Biochemist: The target is the IgE-binding protein from Leotiomycetes: MLPLFLLSAVLTASANAQIFTLKTYAPGSPLDNQVIQASGQAFYLGLAAPTTYCPEIVEPFCPDTDETIIAGVMGGMYVNVPGGQQIFVRVDGSIGYTQAHSASVPAGAYRGGFVNVTITSECGPTVNVFAWKTPGGTSEGVLACPDIPEYMVNTPATHQIRVRTPELDVTDCVELEGLLPVILTEPIQFGAWQYT

The starting minibinder is: MSSFNLIMKNRLRFFIKRFPNEKVRKFAVEIFPEYYDDMQDYIDAQDEDDEDAEKLLEIIEDLHDAFKAGDEDRVEELKEELEAL

The predicted pose of the binder on its target:
Amino acid sequence: MLPLFLLSAVLTASANAQIFTLKTYAPGSPLDNQVIQASGQAFYLGLAAPTTYCPEIVEPFCPDTDETIIAGVMGGMYVNVPGGQQIFVRVDGSIGYTQAHSASVPAGAYRGGFVNVTITSECGPTVNVFAWKTPGGTSEGVLACPDIPEYMVNTPATHQIRVRTPELDVTDCVELEGLLPVILTEPIQFGAWQYT
Amino acid sequence: MSSFNLIMKNRLRFFIKRFPNEKVRKFAVEIFPEYYDDMQDYIDAQDEDDEDAEKLLEIIEDLHDAFKAGDEDRVEELKEELEAL
């Protein structure tokens, strides 16, 4: 039955864009293929696990994973907590997520700007990554920046993931080609009750 | 379907799968009103009608009632409605 095969292929393609973990995409760089983890309402390289909170009353249902899981085109964190956690970009280029039970974002934050971009390579497979740009396209780029907040200095964090906003003031960032979604194709538990 | 709607759909799937567990049912009865408010706030923030979101809002309300009543047959009907989205 020919239509059945075509339908199966279409459904598989749809599922590939929905729920994922993130890695850096920077072929040829020592920062290529690095796992991105949520912590302190920001995203970092070098961490083995995100920071999460699950209240004791929820405890039997707390997700048991060390993954940072995202849905959509950098739309939101894949969490159970009421209110959810929507992803946004701060004016300084840091990428954040809303606090539990709140849709509030800081003044001047971008609620969008992430786009799916296909990268064609002569030496390897075509890949789809997330890039970032301002609404008018006047500023763009995805970066790994060595500026670690003081409270993180005793952690394994090496870089914060940022995007190039007009107000970005960190000078030693490494430009990435994008953020690579590693698609989760099997039903899995939520990534956290909430990311902190 | 938006990422918001997908996440909400999967939250409801999480609780439906675990309906036989009494502790889960009691927790769900407390949390579904919060999910309902989330869904309503999302709908109110959209410039255009989101048919999937409005169906999810109805399903959340009906699941809340079904979980309160322990109505397994109703939960199965609502599961089918959810999966059709």

Structural biologist: All structures and binding effects here are computed estimates that only experiments could confirm.

Biochemist: What does Phe14Ile do in the binder's first helix?

Structural biologist: The predicted effect is positive, making this the best design so far. Phe14 touches only target Phe61, whereas isoleucine also reaches Ile188 and Phe190. The branched side chain may suit this hydrophobic patch. Binder Phe15 also gains contact with target Phe61.

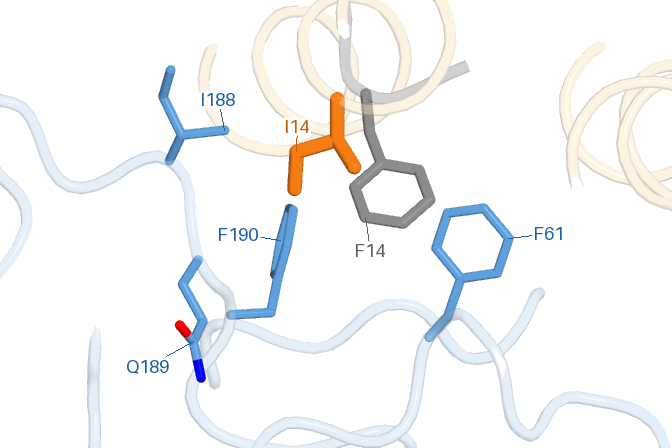
Phe14Ile near target Phe61, Ile188 and Phe190, with the old side chain gray, the new one orange and target residues blue. These views use one predicted model apiece and draw its polar contacts as dashes; the discussion ignores those that don't recur across predictions.

Biochemist: What about adding Met1Leu + Ser3Ala + Arg18Leu?

Structural biologist: Computed binding goes up, and all three are kept. At the binder's tip, Met1 only grazes the target, while Leu1's backbone hydrogen-bonds to target Ala15, Asn16 and Ala17. Ala3 retains serine's contact with target Ala71. Position 18 trades a hydrogen bond to target Pro60's backbone for nonpolar packing against Phe61. Their separate contributions are unknown.

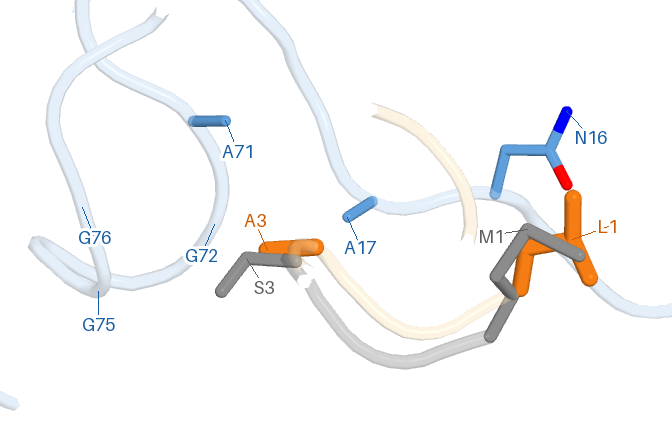
Ser3Ala and Met1Leu near target Asn16, Ala17 and Ala71.

Biochemist: And Ala3Ile + Ile7Tyr + Phe27Leu + Tyr35Val, across both helices?

Structural biologist: This variant is far less likely to bind, by the model, and has no reliable placement. Larger residues at binder positions 3 and 7 may crowd target Ala71. In the second helix, shrinking Phe27 could sacrifice packing against target Val58, Phe61 and Trp193, while valine cannot reproduce Tyr35's hydrogen bond to target Asn80's backbone.

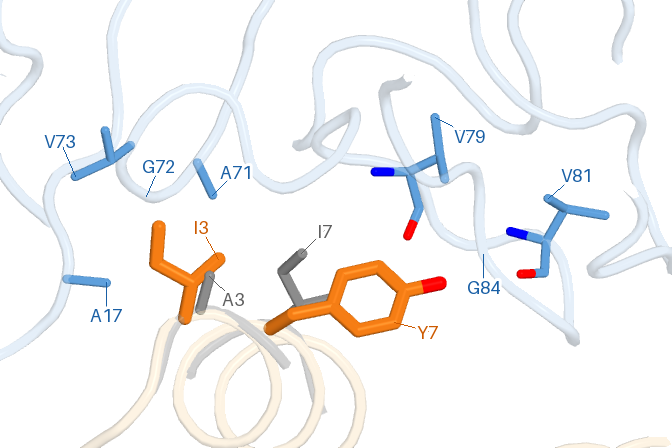
Ile7Tyr and Ala3Ile overlaid on the earlier pose, near target Ala71, Gly72 and Val79.

Biochemist: How does Leu1Val + Arg11Ser + Phe15Ala fare?

Structural biologist: It comes out far behind in the prediction, with no dependable binding position. Serine is probably too short to replace binder Arg11's hydrogen bonds to the backbone of target Val79 and Val81. Alanine also removes the ring that met target Phe61, and valine might disturb the tip's backbone bonds.

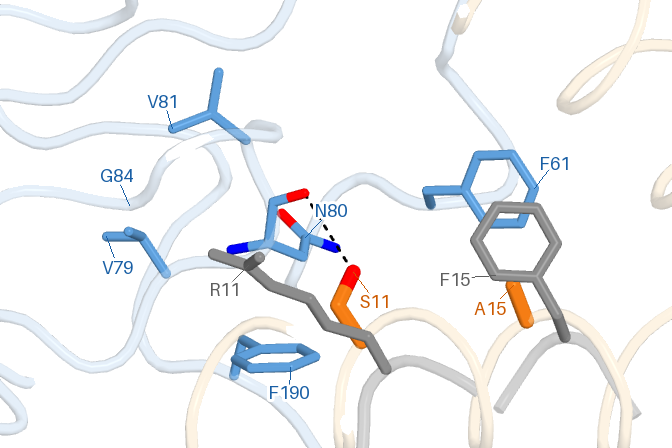
Arg11Ser and Phe15Ala near target Phe61, Val79 and Val81.

Biochemist: What happens with the reversal Ile14Phe?

Structural biologist: Computed binding is essentially unchanged, so isoleucine stays. The ring keeps target Phe61 but loses Phe190. Binder Phe15 and Phe27 lose Phe61, while Phe27 gains target Ile57. Isoleucine's earlier advantage apparently depends on the surrounding sequence.

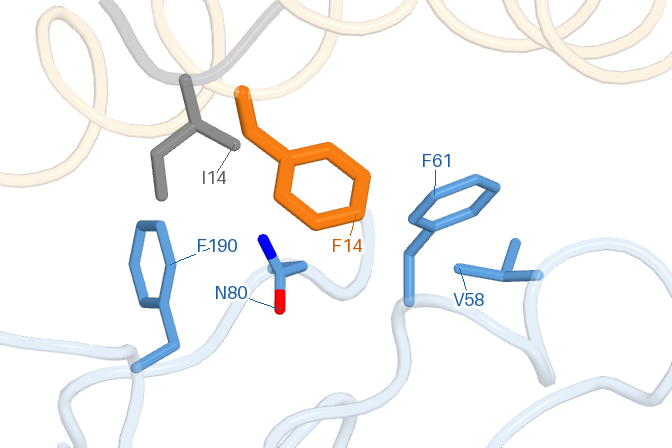
Ile14Phe near target Val58, Phe61 and Phe190.

Biochemist: And Ile7Met, in the first helix?

Structural biologist: That is expected to hurt considerably. Methionine preserves packing against target Tyr78 and Phe190 but gives up Ala71, and binder Leu1 loses its hydrogen bonds to target Asn16 and Ala17. In this sequence, the flexible side chain may hold the helix's beginning less firmly.

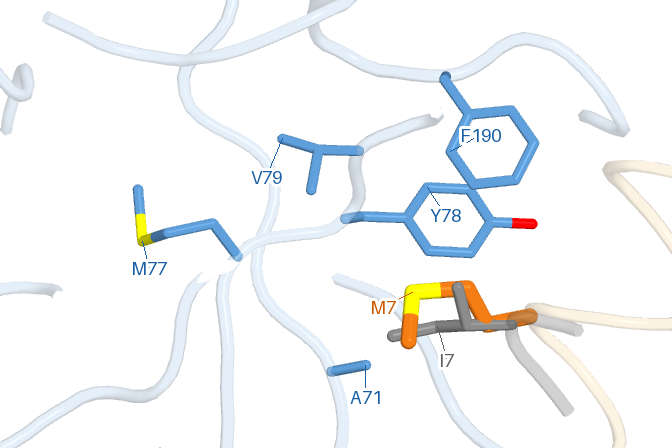
Ile7Met near target Ala71, Tyr78 and Phe190.

Biochemist: What about its neighbor, Leu6Ile?

Structural biologist: The predicted effect is strongly negative. Leucine rests against target Asn16 and Ile19, whereas isoleucine makes no lasting contact, and the same Leu1 bonds disappear. Branching closer to the backbone may fit this arrangement poorly.

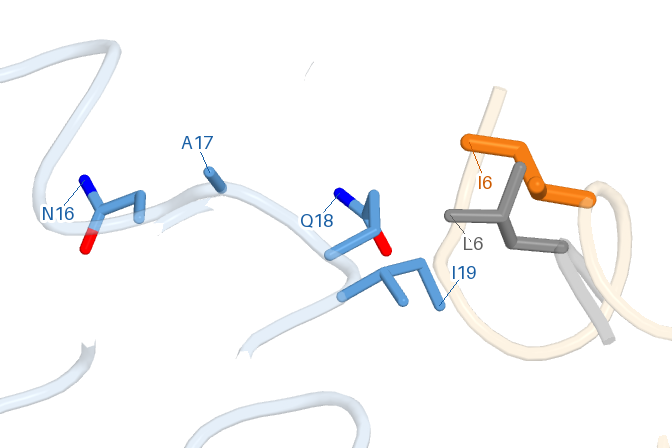
Leu6Ile near target Asn16, Ala17 and Ile19.

Biochemist: What does Asn10Gly do, further along that helix?

Structural biologist: Computed binding drops sharply, and the binder's placement becomes uncertain. Asn10 hydrogen-bonds to target Tyr78 and lies against Phe190. Glycine has no side chain for either job and tends to loosen helices, so both effects could contribute.

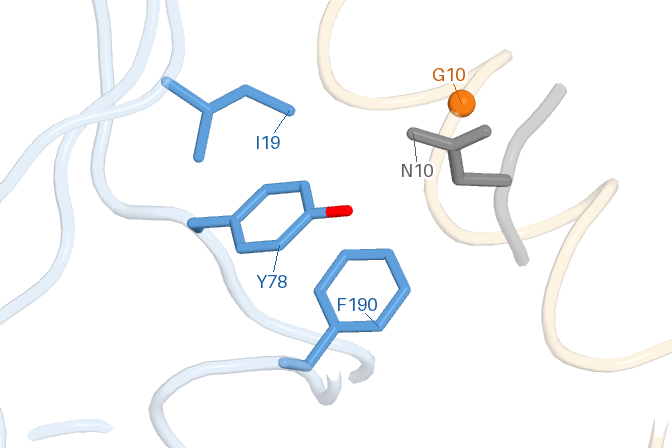
Asn10Gly overlaid on the earlier pose, near target Ile19, Tyr78 and Phe190.

Biochemist: Suppose we combine Leu6Ile + Ile7Met + Ile14Phe + Phe27Tyr?

Structural biologist: That comes out ahead in the prediction and becomes the best design so far. Ile6 only brushes target Tyr78, Met7 again gives up Ala71, and Leu1's bonds to Asn16 and Ala17 are lost. However, Phe14 exchanges target Phe190 for Val58, and Tyr27 exchanges Phe61 for Ile57 while keeping Val58 and Trp193. Binder Phe15 moves from target Phe61 to Trp193, and binder Lys23 gains Ile57.

This repacking may offset two mutations that were individually harmful in the prediction. Tyr27 is the only new ingredient, but without a variant isolating it, the credit belongs to the combination.

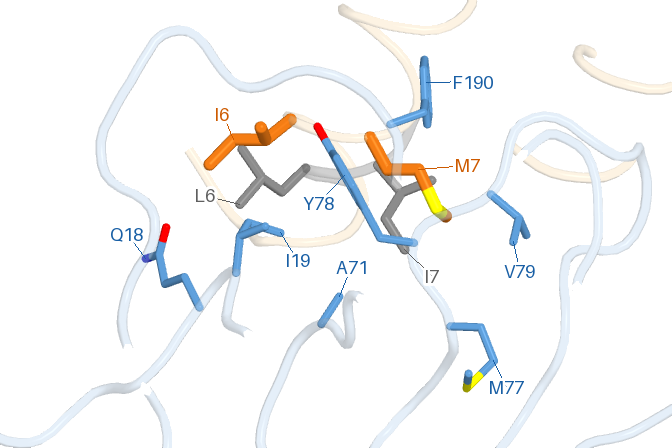
Ile7Met and Leu6Ile near target Ile19, Tyr78 and Phe190.

Biochemist: From there, what about Arg11Lys + Phe15Tyr + Glu34Tyr?

Structural biologist: The model finds it much less likely to bind and cannot place it convincingly. Lysine keeps the charge but lacks arginine's forked hydrogen-bonding group for the backbone of target Val79 and Val81. Tyr15 adds a hydroxyl where phenylalanine met target Trp193, and Tyr34 adds bulk where glutamate met target Pro82. Any of these could be responsible.

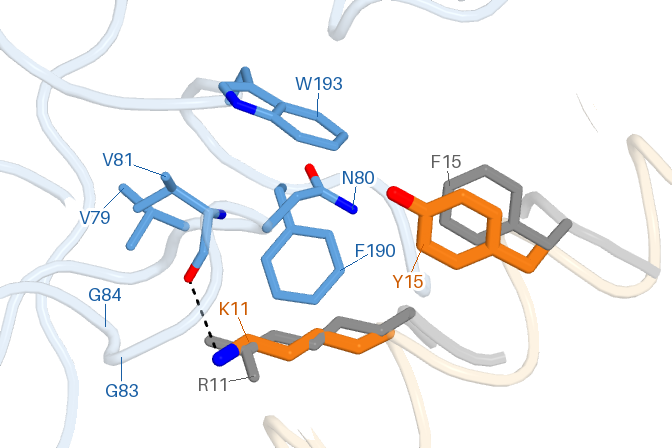
Arg11Lys and Phe15Tyr near target Val79, Val81 and Trp193.

Biochemist: And Phe14Ala + Lys23Met + Tyr27Phe?

Structural biologist: Those are expected to hurt badly, and no trustworthy arrangement emerges. Alanine probably leaves a gap where binder Phe14 covered target Val58 and Phe61. The other mutations remove a loop charge and a hydroxyl from residues touching target Ile57, so the cause remains unresolved.

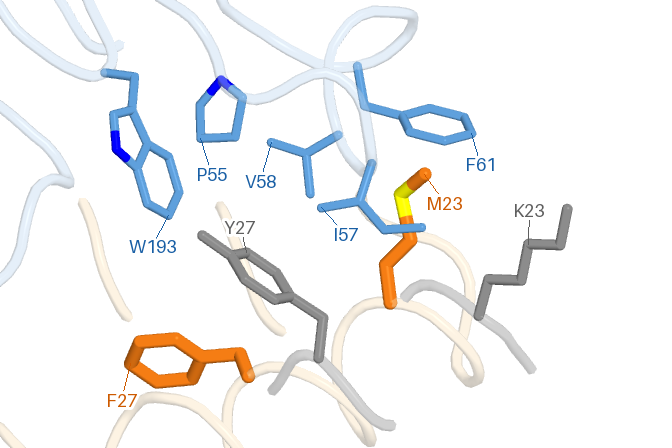
Tyr27Phe and Lys23Met overlaid on the earlier pose, near target Ile57, Val58 and Trp193.

Biochemist: How about Arg11Gly + Phe15Tyr + Leu18Ile?

Structural biologist: Computed binding falls steeply, leaving the docking unclear. Glycine removes Arg11's side-chain hydrogen bonds and its packing against target Asn80 and Phe190. Tyr15 and Ile18 could also disturb contacts with target Trp193 and Phe61, respectively. Every variant replacing Arg11 fares poorly, though always alongside other mutations.

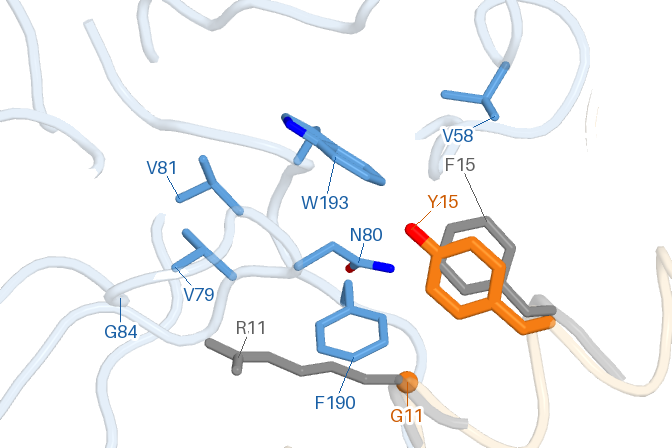
Arg11Gly and Phe15Tyr overlaid on the earlier pose, near target Val79, Asn80 and Trp193.

Biochemist: What comes of Ile6Leu + Met7Ile + Leu18Pro + Tyr27Phe?

Structural biologist: It lands far behind in the prediction, and the binder shifts. Leu6 reaches target Ala17 and Ile19, Ile7 trades Phe190 for Ala71, and Phe27 keeps tyrosine's partners. But Pro18 loses target Phe61, while binder Phe14, Phe15 and Lys23 lose target Val58, Trp193 and Ile57, respectively. Proline distorting the first helix is a plausible cause.

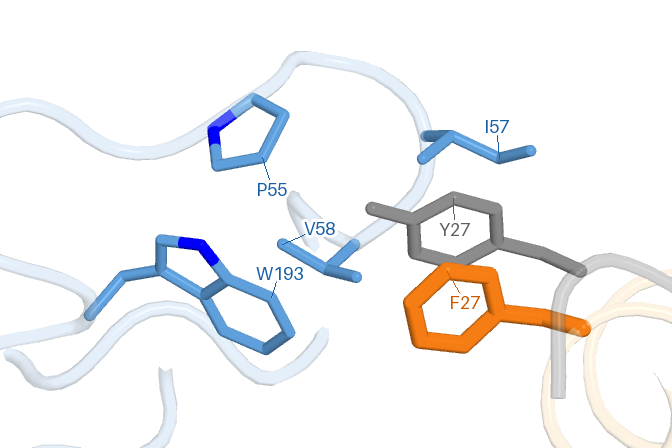
Tyr27Phe near target Ile57, Val58 and Trp193.

Biochemist: And Ile6Leu alone?

Structural biologist: The predicted effect is neutral, so Ile6 stays. Leucine replaces a glancing contact with target Tyr78 with packing against Ile19. The earlier preference for leucine therefore seems to depend on the rest of the interface.

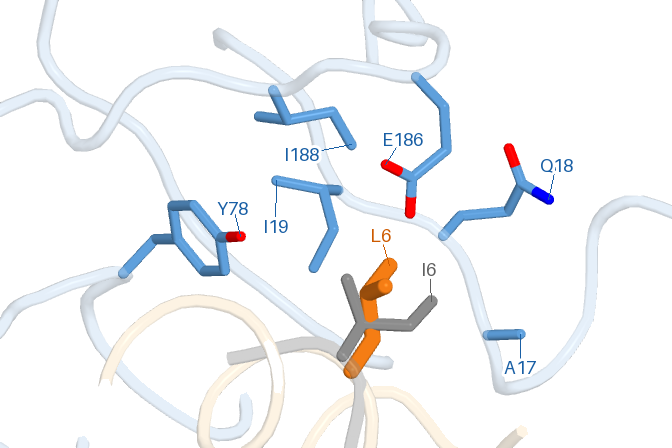
Ile6Leu near target Ile19 and Tyr78.

Biochemist: What does Pro20Lys do at the end of the first helix?

Structural biologist: It is expected to help, and is kept. Neither residue steadily touches the target. Elsewhere, binder Asn10 gains a hydrogen bond to target Glu186, and Phe14 exchanges Val58 for Asn80 and Trp193. Binder Arg11 loses its bond to target Val81, and Lys23 loses Ile57. Removing proline may let the helix settle differently, but the contacts alone don't explain the gain.

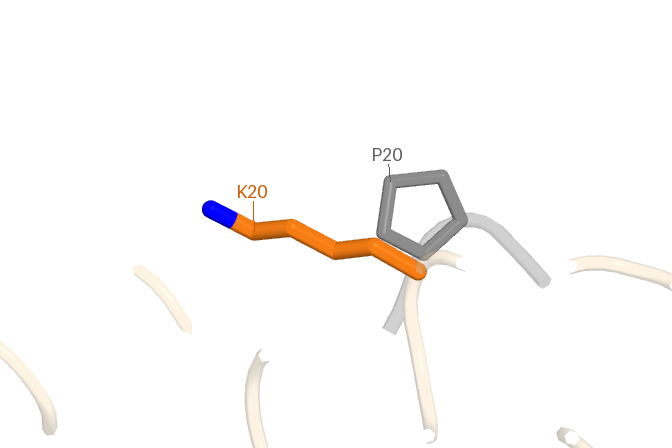
Pro20Lys, with the old binder overlaid on the new pose.

Biochemist: Which design is best overall?

Structural biologist: That last variant, whose predicted binding is far above the start's, with a confidently modelled interface. It carries Met1Leu + Ser3Ala + Leu6Ile + Ile7Met + Arg18Leu + Pro20Lys + Phe27Tyr: LSAFNIMMKNRLRFFIKLFKNEKVRKYAVEIFPEYYDDMQDYIDAQDEDDEDAEKLLEIIEDLHDAFKAGDEDRVEELKEELEAL

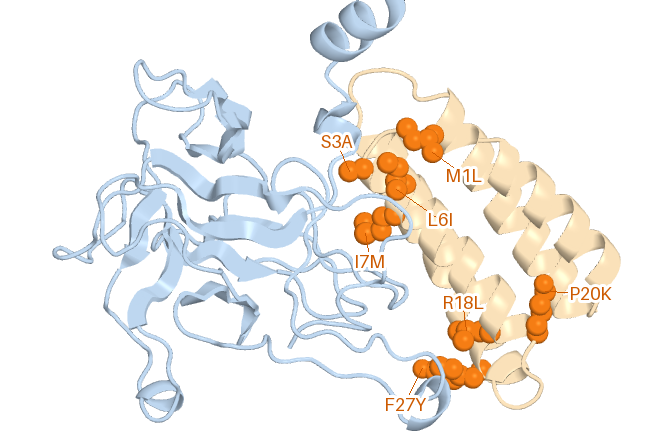
The final complex, with the target pale blue, the binder pale orange and side chains that differ from the start as orange spheres.

Biochemist: So what does this target want from a binder?

Structural biologist: The predictions favor hydrophobic coverage of target Ile57, Val58, Phe61, Pro82 and Trp193, supplied by binder Phe14, Phe15, Leu18, Val24, Tyr27 and Ile31. Near target Ala17, Ile19, Ala71 and Tyr78, they favor a small residue at binder position 3 and nonpolar chains at 6 and 7, whose best shapes depend on context.

Hydrogen bonds complete the modelled interface. Binder Asn10 meets target Tyr78 and Glu186, while Arg11, Tyr35 and Asp38 reach the backbone of target Val79, Asn80 and Gly83, respectively. The predictions argue against glycine at binder position 10 and, less directly because the mutations came in groups, against replacing Arg11, shrinking 14 or 15 to alanine, or putting proline at 18.